# Interface replacements in a minibinder for a tail fiber assembly protein

The target was a tail fiber assembly protein.

Target sequence: MYNEYEPHVLGEVCTVYFSKDNPSEYQVFPEPTDLENWYVYQTTDTRELNGKSYDPSTGGLVDTLVPRETIQALRSEAYKNEADHLYMDAQYDIRTGKKTEDEAYKPWLEKVAEIKSRFPFND

Starting binder sequence: MSEEEKELVEEYKEKNGEFSQELEKIVNALLSVDPDELIKNAEKLSGEPMSEETAEFLRKLAELIKKQ

The two are predicted to dock like this:
Amino acid sequence: MYNEYEPHVLGEVCTVYFSKDNPSEYQVFPEPTDLENWYVYQTTDTRELNGKSYDPSTGGLVDTLVPRETIQALRSEAYKNEADHLYMDAQYDIRTGKKTEDEAYKPWLEKVAEIKSRFPFND
Amino acid sequence: MSEEEKELVEEYKEKNGEFSQELEKIVNALLSVDPDELIKNAEKLSGEPMSEETAEFLRKLAELIKKQ
Repeated sequence: MYNEYEPHVLGEVCTVYFSKDNPSEYQVFPEPTDLENWYVYQTTDTRELNGKSYDPSTGGLVDTLVPRETIQALRSEAYKNEADHLYMDAQYDIRTGKKTEDEAYKPWLEKVAEIKSRFPFND
Repeated sequence: MSEEEKELVEEYKEKNGEFSQELEKIVNALLSVDPDELIKNAEKLSGEPMSEETAEFLRKLAELIKKQ
């Protein structure tokens, strides 16, 4: 006895509707009643939609841009866990005379740069 | 440090992980410095805002120091 799976028909065209207000959002079903507010895209493999937005300038898909606020939140969490203690250590070293400013800030600034490269803005 | 300052330091330490040096020693070295200047300096040097948790910690510490 087979489970209640729906057979996948590979290569069958599937119509996908991308919102004009937010081209990262789409639905396959139901067909929208207000088609003027949707881009129509056809695909034979809905897995290509993962992480993609419709690009009306080409009629194709582009990687979804992560919102600036989300990048800022990811960076802030990383600064909290990985960088802020290095800044605080640097302040201690500078003010107690153990290191020059350049020597003390170097590990902190390197970590900040690494975090920025890990979570870049898409500008 | 006052009991209020020690409590604030312990809350921050619990939420923000391990420091290479004891946080209390770091804070004691900073008591003569305006924490708003520390926050501004970090943003100037790195080009990024400090984490909100650390910035709030420094601001609360500055308020407690002013009450002394």

All structures and binding changes were predicted by computer rather than measured experimentally.

## Helix 3 and the flanking loops

The first mutant changed binder Leu38 to Gln and Ala42 to Leu, both in helix 3. Leu38 had touched target Gln91 and made a backbone hydrogen bond to target Tyr87, while Ala42 lay against target Tyr87 and Trp108. For predicted binding, the pair was strongly detrimental. No reliable binding position emerged, perhaps because leucine crowded the aromatic rings, although either replacement could have been responsible. The starting sequence remained the working design.

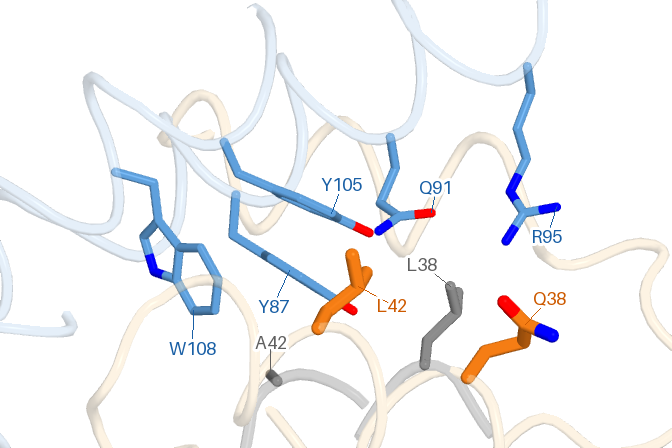
Leu38 to Gln and Ala42 to Leu are overlaid on the earlier pose near target Tyr87, Gln91 and Trp108, with old side chains gray, new ones orange and target residues blue. These views use one predicted model apiece and draw its polar contacts as dashes; the text follows the consensus of the predictions, so the two can differ.

In the loop after helix 3, Ser46 was changed to Ala and Glu48 to Asp. Ser46 had touched target Trp108 and Val112, with a backbone hydrogen bond to Lys116. Glu48 had formed a salt bridge with target Arg75 and rested against Tyr79 and Lys116. After these replacements, the binder showed a predicted gain in affinity and became the working design. Ala46 kept the Trp108 and Lys116 contacts, while Asp48 made a backbone hydrogen bond to target Tyr79. Binder Pro49 now reached target Trp108 and Val112, and binder Leu30 reached target Gln91. The smaller side chains may together have let the loop settle onto a hydrophobic patch.

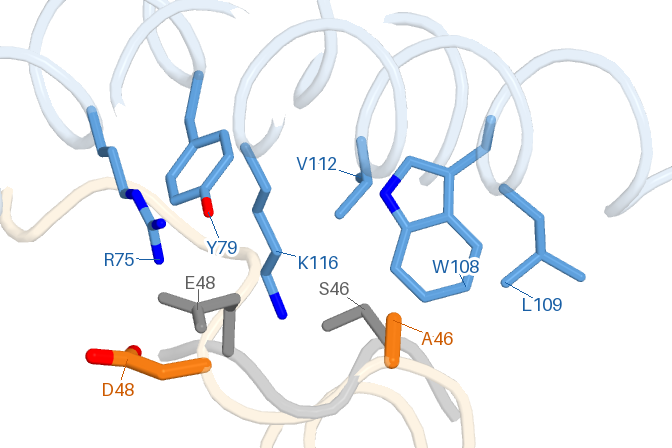
Ser46 to Ala and Glu48 to Asp are shown with target Arg75, Tyr79, Trp108, Val112 and Lys116.

The next mutant combined Lys25 to Val, in helix 2, with Ala42 to Leu. Lys25 had only grazed target Tyr92, whereas Ala42 sat against target Tyr87 and Trp108. The modelled complex showed severely impaired binding and had no dependable arrangement. Both mutants containing Leu42 had now fared badly, suggesting limited room there, though neither isolated that replacement.

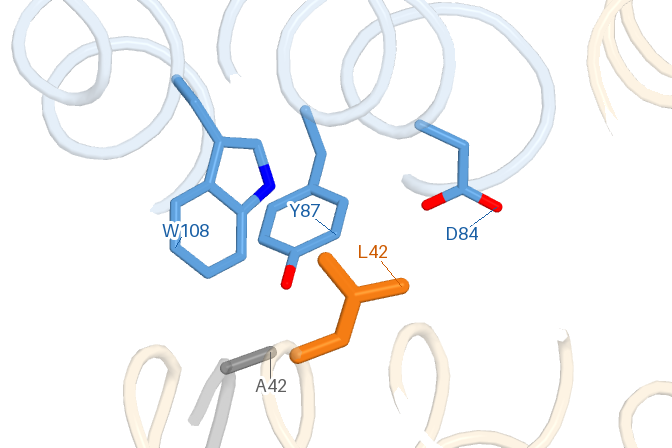
Ala42 to Leu is shown with target Asp84, Tyr87 and Trp108.

Two loop positions were then changed, Glu18 to Ser and Met50 to Tyr. Glu18 had brushed target His85, and Met50 had lain against target Tyr87. The pair yielded a much looser predicted binder. Ser18 made a backbone hydrogen bond to His85 and Tyr50 still touched Tyr87, but binder Asp48 lost its backbone hydrogen bond to target Tyr79. A rigid ring in place of flexible methionine may have disturbed that loop, although Ser18 could also have contributed.

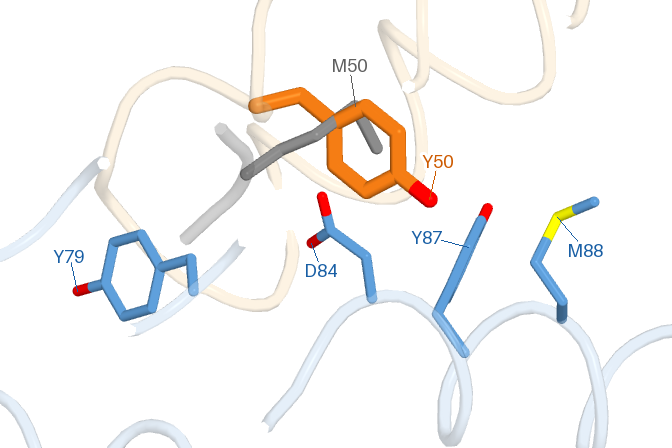
Met50 to Tyr is shown with target Tyr79, Asp84, Tyr87 and Met88.

## Helix 2 and the surface around target Arg95

Binder Val33, which rested against target Arg95 from the loop after helix 2, was changed to Gly. The replacement was beneficial for predicted binding and joined Ala46 and Asp48 in the working design. Gly33 hardly reached Arg95, but binder Ala29 and Leu30 now met it, and binder Leu45 met target Tyr87. Binder Leu38 and Asn41 lost their hydrogen bonds to Tyr87, and Leu38 also left target Gln91. Glycine has no side chain and permits unusual backbone angles, which may have let helix 2 approach Arg95.

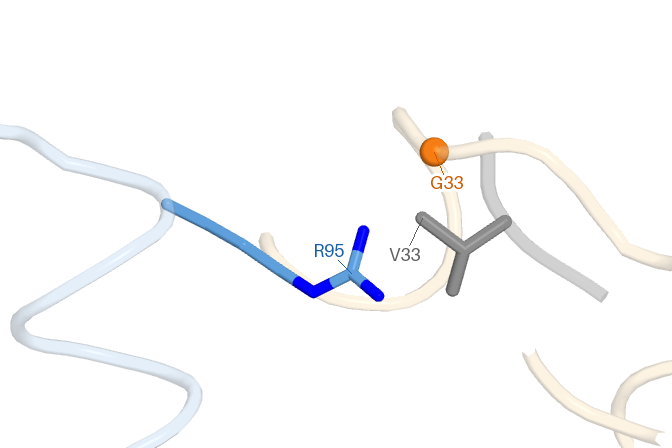
Val33 to Gly is shown with target Arg95.

Within helix 2, Lys25 was changed to Glu and Ala29 to Leu. Both had touched target Tyr92, and Ala29 also touched target Arg95. The binder showed a large computed loss in affinity relative to the working design and could not be placed reliably. Added bulk at position 29 or charge reversal at position 25 might have been the cause.

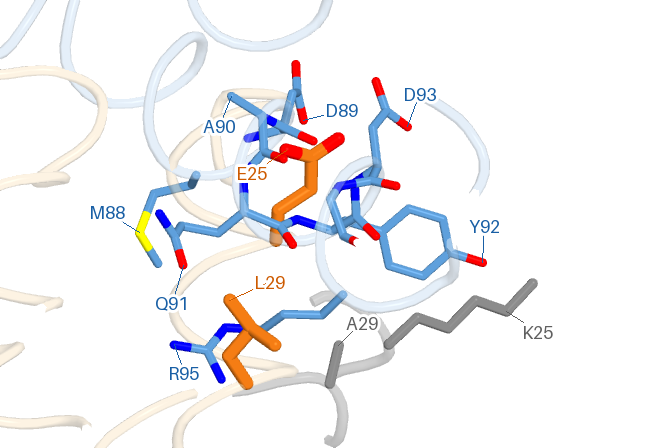
Lys25 to Glu and Ala29 to Leu are overlaid on the earlier pose near target Tyr92, Asp93 and Arg95.

## Contacts along the target surface from Ser76 to Arg95

Another mutant changed Glu18 to Thr and, in helix 4, Glu52 to His. In the working design, Glu18 lay against target His85, while Glu52 only skimmed target Ser76. The complex showed greatly impaired predicted binding, with no well-defined geometry. Each replacement removed a negative charge, but their effects could not be separated.

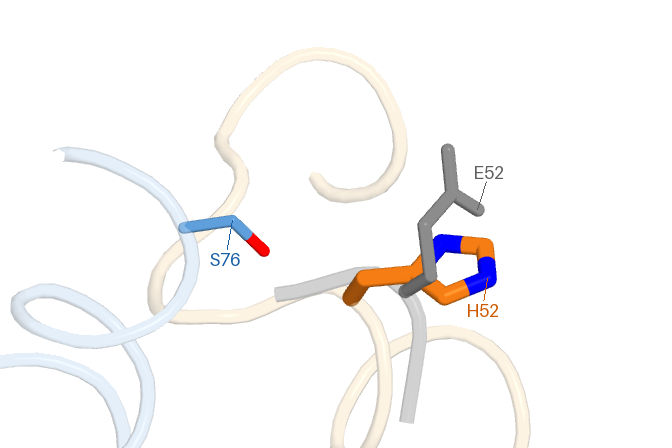
Glu52 to His is overlaid on the earlier pose near target Ser76.

Binder Ser51, just before helix 4, was changed to Asn. The serine had touched target Lys80 and hydrogen-bonded to target Asp84 through both backbone and side chain. This replacement alone yielded a far looser predicted binder, whose position was uncertain. Asparagine can also donate hydrogen bonds, but its longer amide probably could not reproduce the geometry of the short hydroxyl.

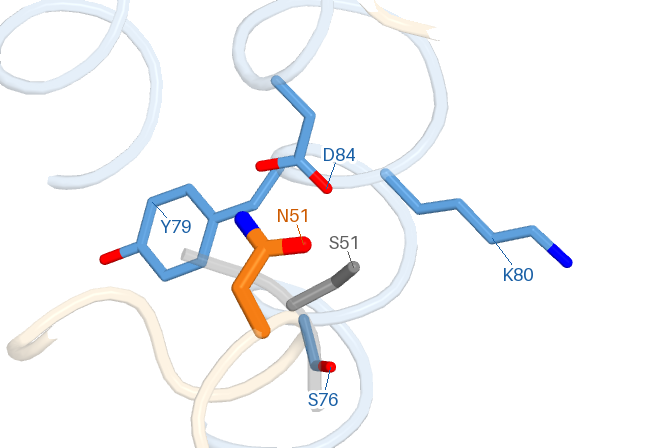
Ser51 to Asn is overlaid on the earlier pose near target Lys80 and Asp84.

In the loops at either end of helix 2, Gln21 was changed to Asn and Gly33 to Gln. Gln21 had rested on target Tyr92, and Gly33 had scarcely met target Arg95. For modelled binding, the combination was highly detrimental. Asn21 held no consistent contact, and although Gln33 reached Arg95, the binder shifted. Its Phe19, Ala29 and Phe57 lost contact with target His85, Arg95 and Met88, respectively. Restoring a side chain at position 33 may have displaced helix 2, while shortening residue 21 may have removed a support.

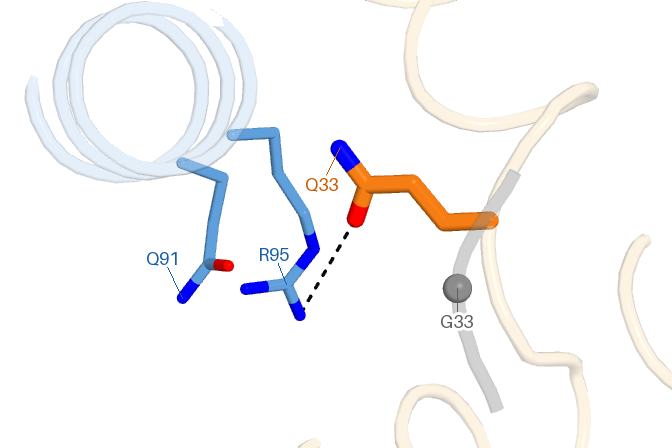
Gly33 to Gln is shown with target Gln91 and Arg95.

Binder Glu18, the neighbour of target His85, was next changed to Asn alone. Predicted affinity fell far below that of the working design, and no trustworthy pose was found. Serine, threonine and asparagine are all shorter than glutamate and uncharged, so its reach or charge probably mattered beside the histidine.

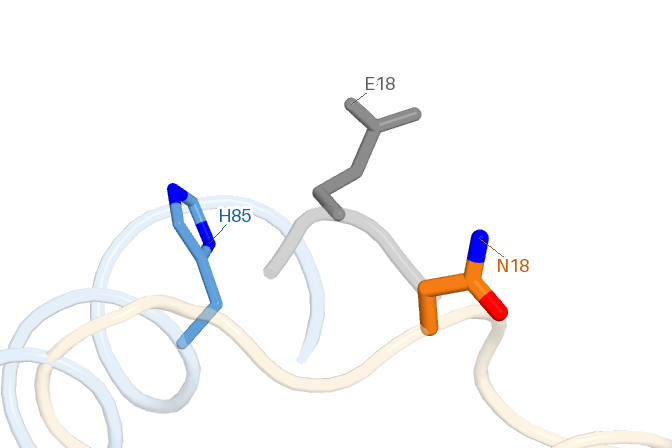
Glu18 to Asn is overlaid on the earlier pose near target His85.

## The target's aromatic side chains

In the loop after helix 3, Pro49 was changed to Tyr and Met50 to His. Pro49 had nestled among target Tyr79, Trp108 and Val112, with Met50 against target Tyr87. The modelled complex showed sharply impaired binding and no settled orientation. Proline constrains the backbone and methionine adapts to nonpolar surfaces, so two more polar aromatic rings may have spoiled both loop shape and fit.

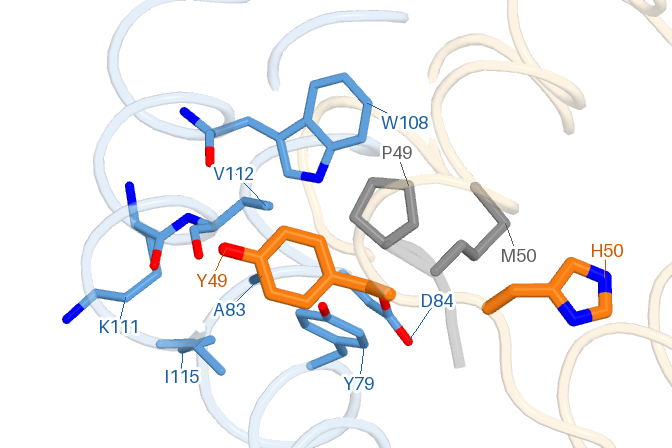
Pro49 to Tyr and Met50 to His are overlaid on the earlier pose near target Tyr79, Trp108 and Val112.

Back in helix 2, Lys25 was changed to Trp and Leu30 to Gln. Lys25 had contacted target Tyr92, and Leu30 target Gln91 and Arg95. The result was a binder expected to be much looser. Trp25 still met Tyr92, but Gln30 only brushed target Tyr87, Gln91 and Arg95. The binder moved, its Asn41 regaining a hydrogen bond to target Tyr87 while its Ala29 and Phe57 left target Arg95 and Met88. Loss of leucine's nonpolar packing was a plausible cause, as was tryptophan's bulk.

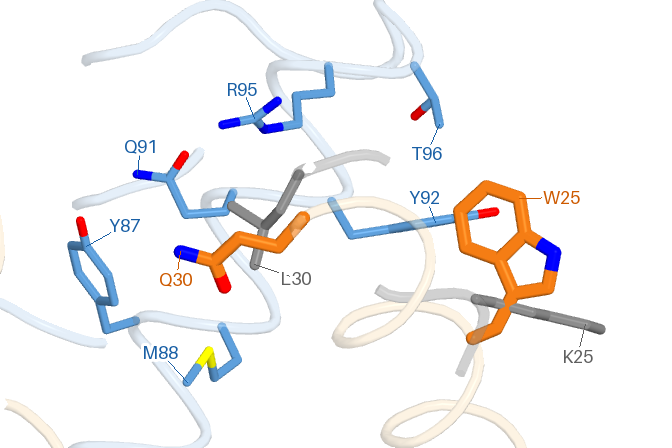
Lys25 to Trp and Leu30 to Gln are shown with target Tyr87, Gln91, Tyr92 and Arg95.

Binder Gln21 to Arg was then paired with Asn41 to Ile, in helix 3. Gln21 had lain against target Tyr92, and Asn41 had made marginal contact with target Tyr87. For predicted binding, the pair was very detrimental. No credible pose remained, so the contacts did not reveal whether the added charge or the lost amides were responsible.

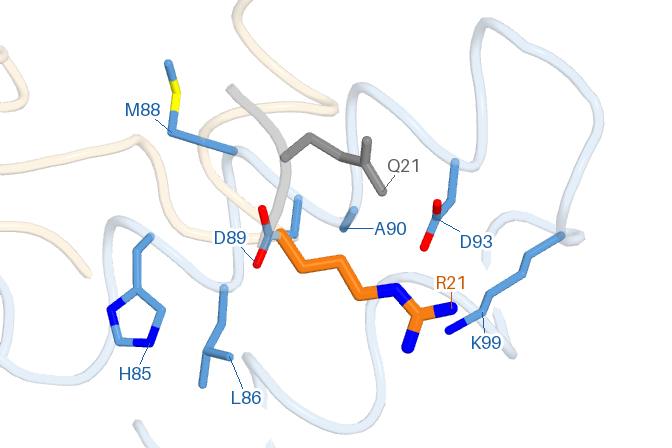
Gln21 to Arg is overlaid on the earlier pose near target Asp89, Asp93 and Lys99.

## Loops beside the target's charged residues

A further mutant combined Phe19 to Glu with Ser51 to Asn. Phe19 had covered target His85 and Met88, while Ser51 engaged target Lys80 and Asp84. The binder showed a steep predicted loss in affinity and had no clear placement. Asn51 had already been damaging alone, so any extra cost of putting a charge against Met88 remained unknown.

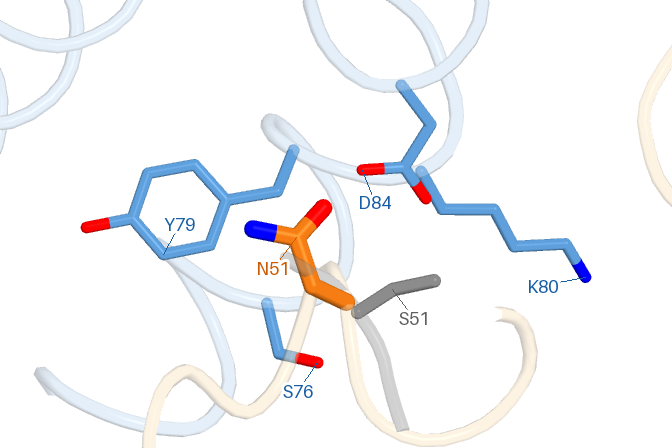
Ser51 to Asn is overlaid on the earlier pose near target Tyr79, Lys80 and Asp84.

Binder Asp48 was changed back to Glu. In the working design, the aspartate touched and hydrogen-bonded to target Tyr79 and formed a salt bridge with target Lys116. Following this reversal, the complex showed greatly impaired computed binding. Glu48 kept those interactions and added a salt bridge to target Arg75, yet the binder shifted and its Phe19 left target His85. The extra methylene may have gained a local ion pair at the expense of the overall fit.

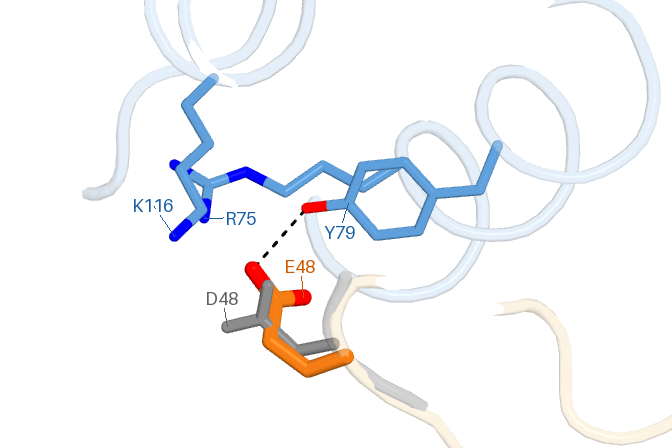
Asp48 to Glu is shown with target Arg75, Tyr79 and Lys116.

Binder Gly33, in glancing contact with target Arg95, was changed to Asp. This yielded a far looser predicted binder with no reliable pose, despite the opposite charge nearby. Together with the valine and glutamine results, it suggested that this loop depended on glycine's small size or backbone freedom.

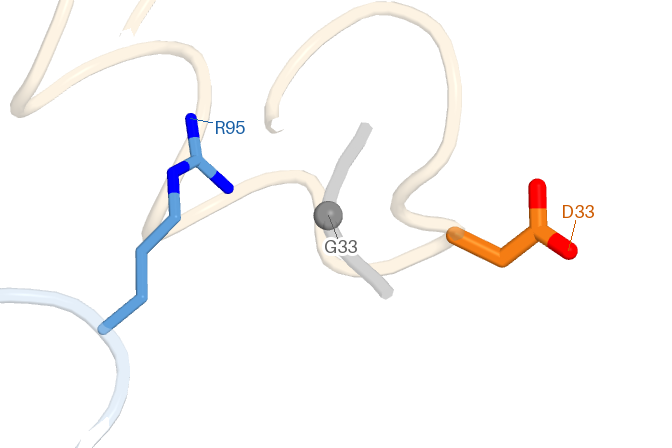
Gly33 to Asp is overlaid on the earlier pose near target Arg95.

## The whole interface

The best design carried Val33 to Gly, Ser46 to Ala and Glu48 to Asp, and its predicted binding was far better than that of the starting binder.

Final sequence: MSEEEKELVEEYKEKNGEFSQELEKIVNALLSGDPDELIKNAEKLAGDPMSEETAEFLRKLAELIKKQ

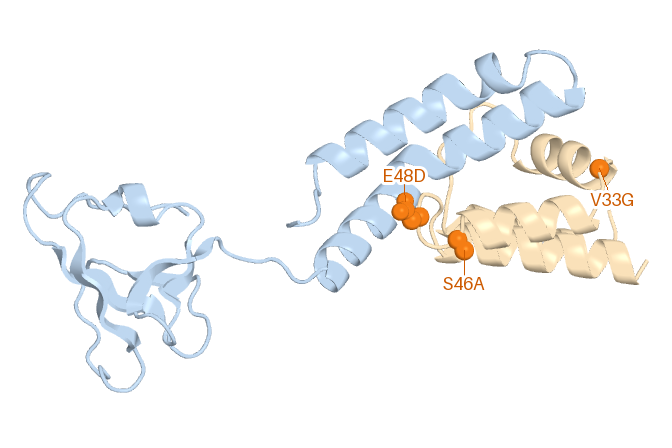
The whole final complex is shown with the target pale blue, the binder pale orange and the side chains that differ from the start as orange spheres.

The predictions favored a binder with closely fitted nonpolar contacts. Binder Phe19, Ile26, Phe57 and Leu58 gathered around target Met88, while binder Ala29 and Leu30 lay along target Gln91, Tyr92 and Arg95. Binder Leu45, Pro49 and Met50 covered the target patch formed by Tyr79, Tyr87, Trp108 and Val112.

Short polar side chains supplied the hydrogen bonds: binder Ser20 to target Asp89, binder Ser51 and Thr54 to target Asp84, and binder Asp48 to target Tyr79, alongside its salt bridge to Lys116. Single replacements gave the clearest support for binder Glu18, Gly33, Asp48 and Ser51.

The predictions disfavored shorter, neutral residues at binder position 18, a side chain at 33, and longer side chains at 48 and 51. Paired replacements argued more tentatively against bulk at 29 and 42, polarity at 30, and aromatic rings at 49 and 50. Preserving the fit of the whole interface appeared to matter more than adding any one contact.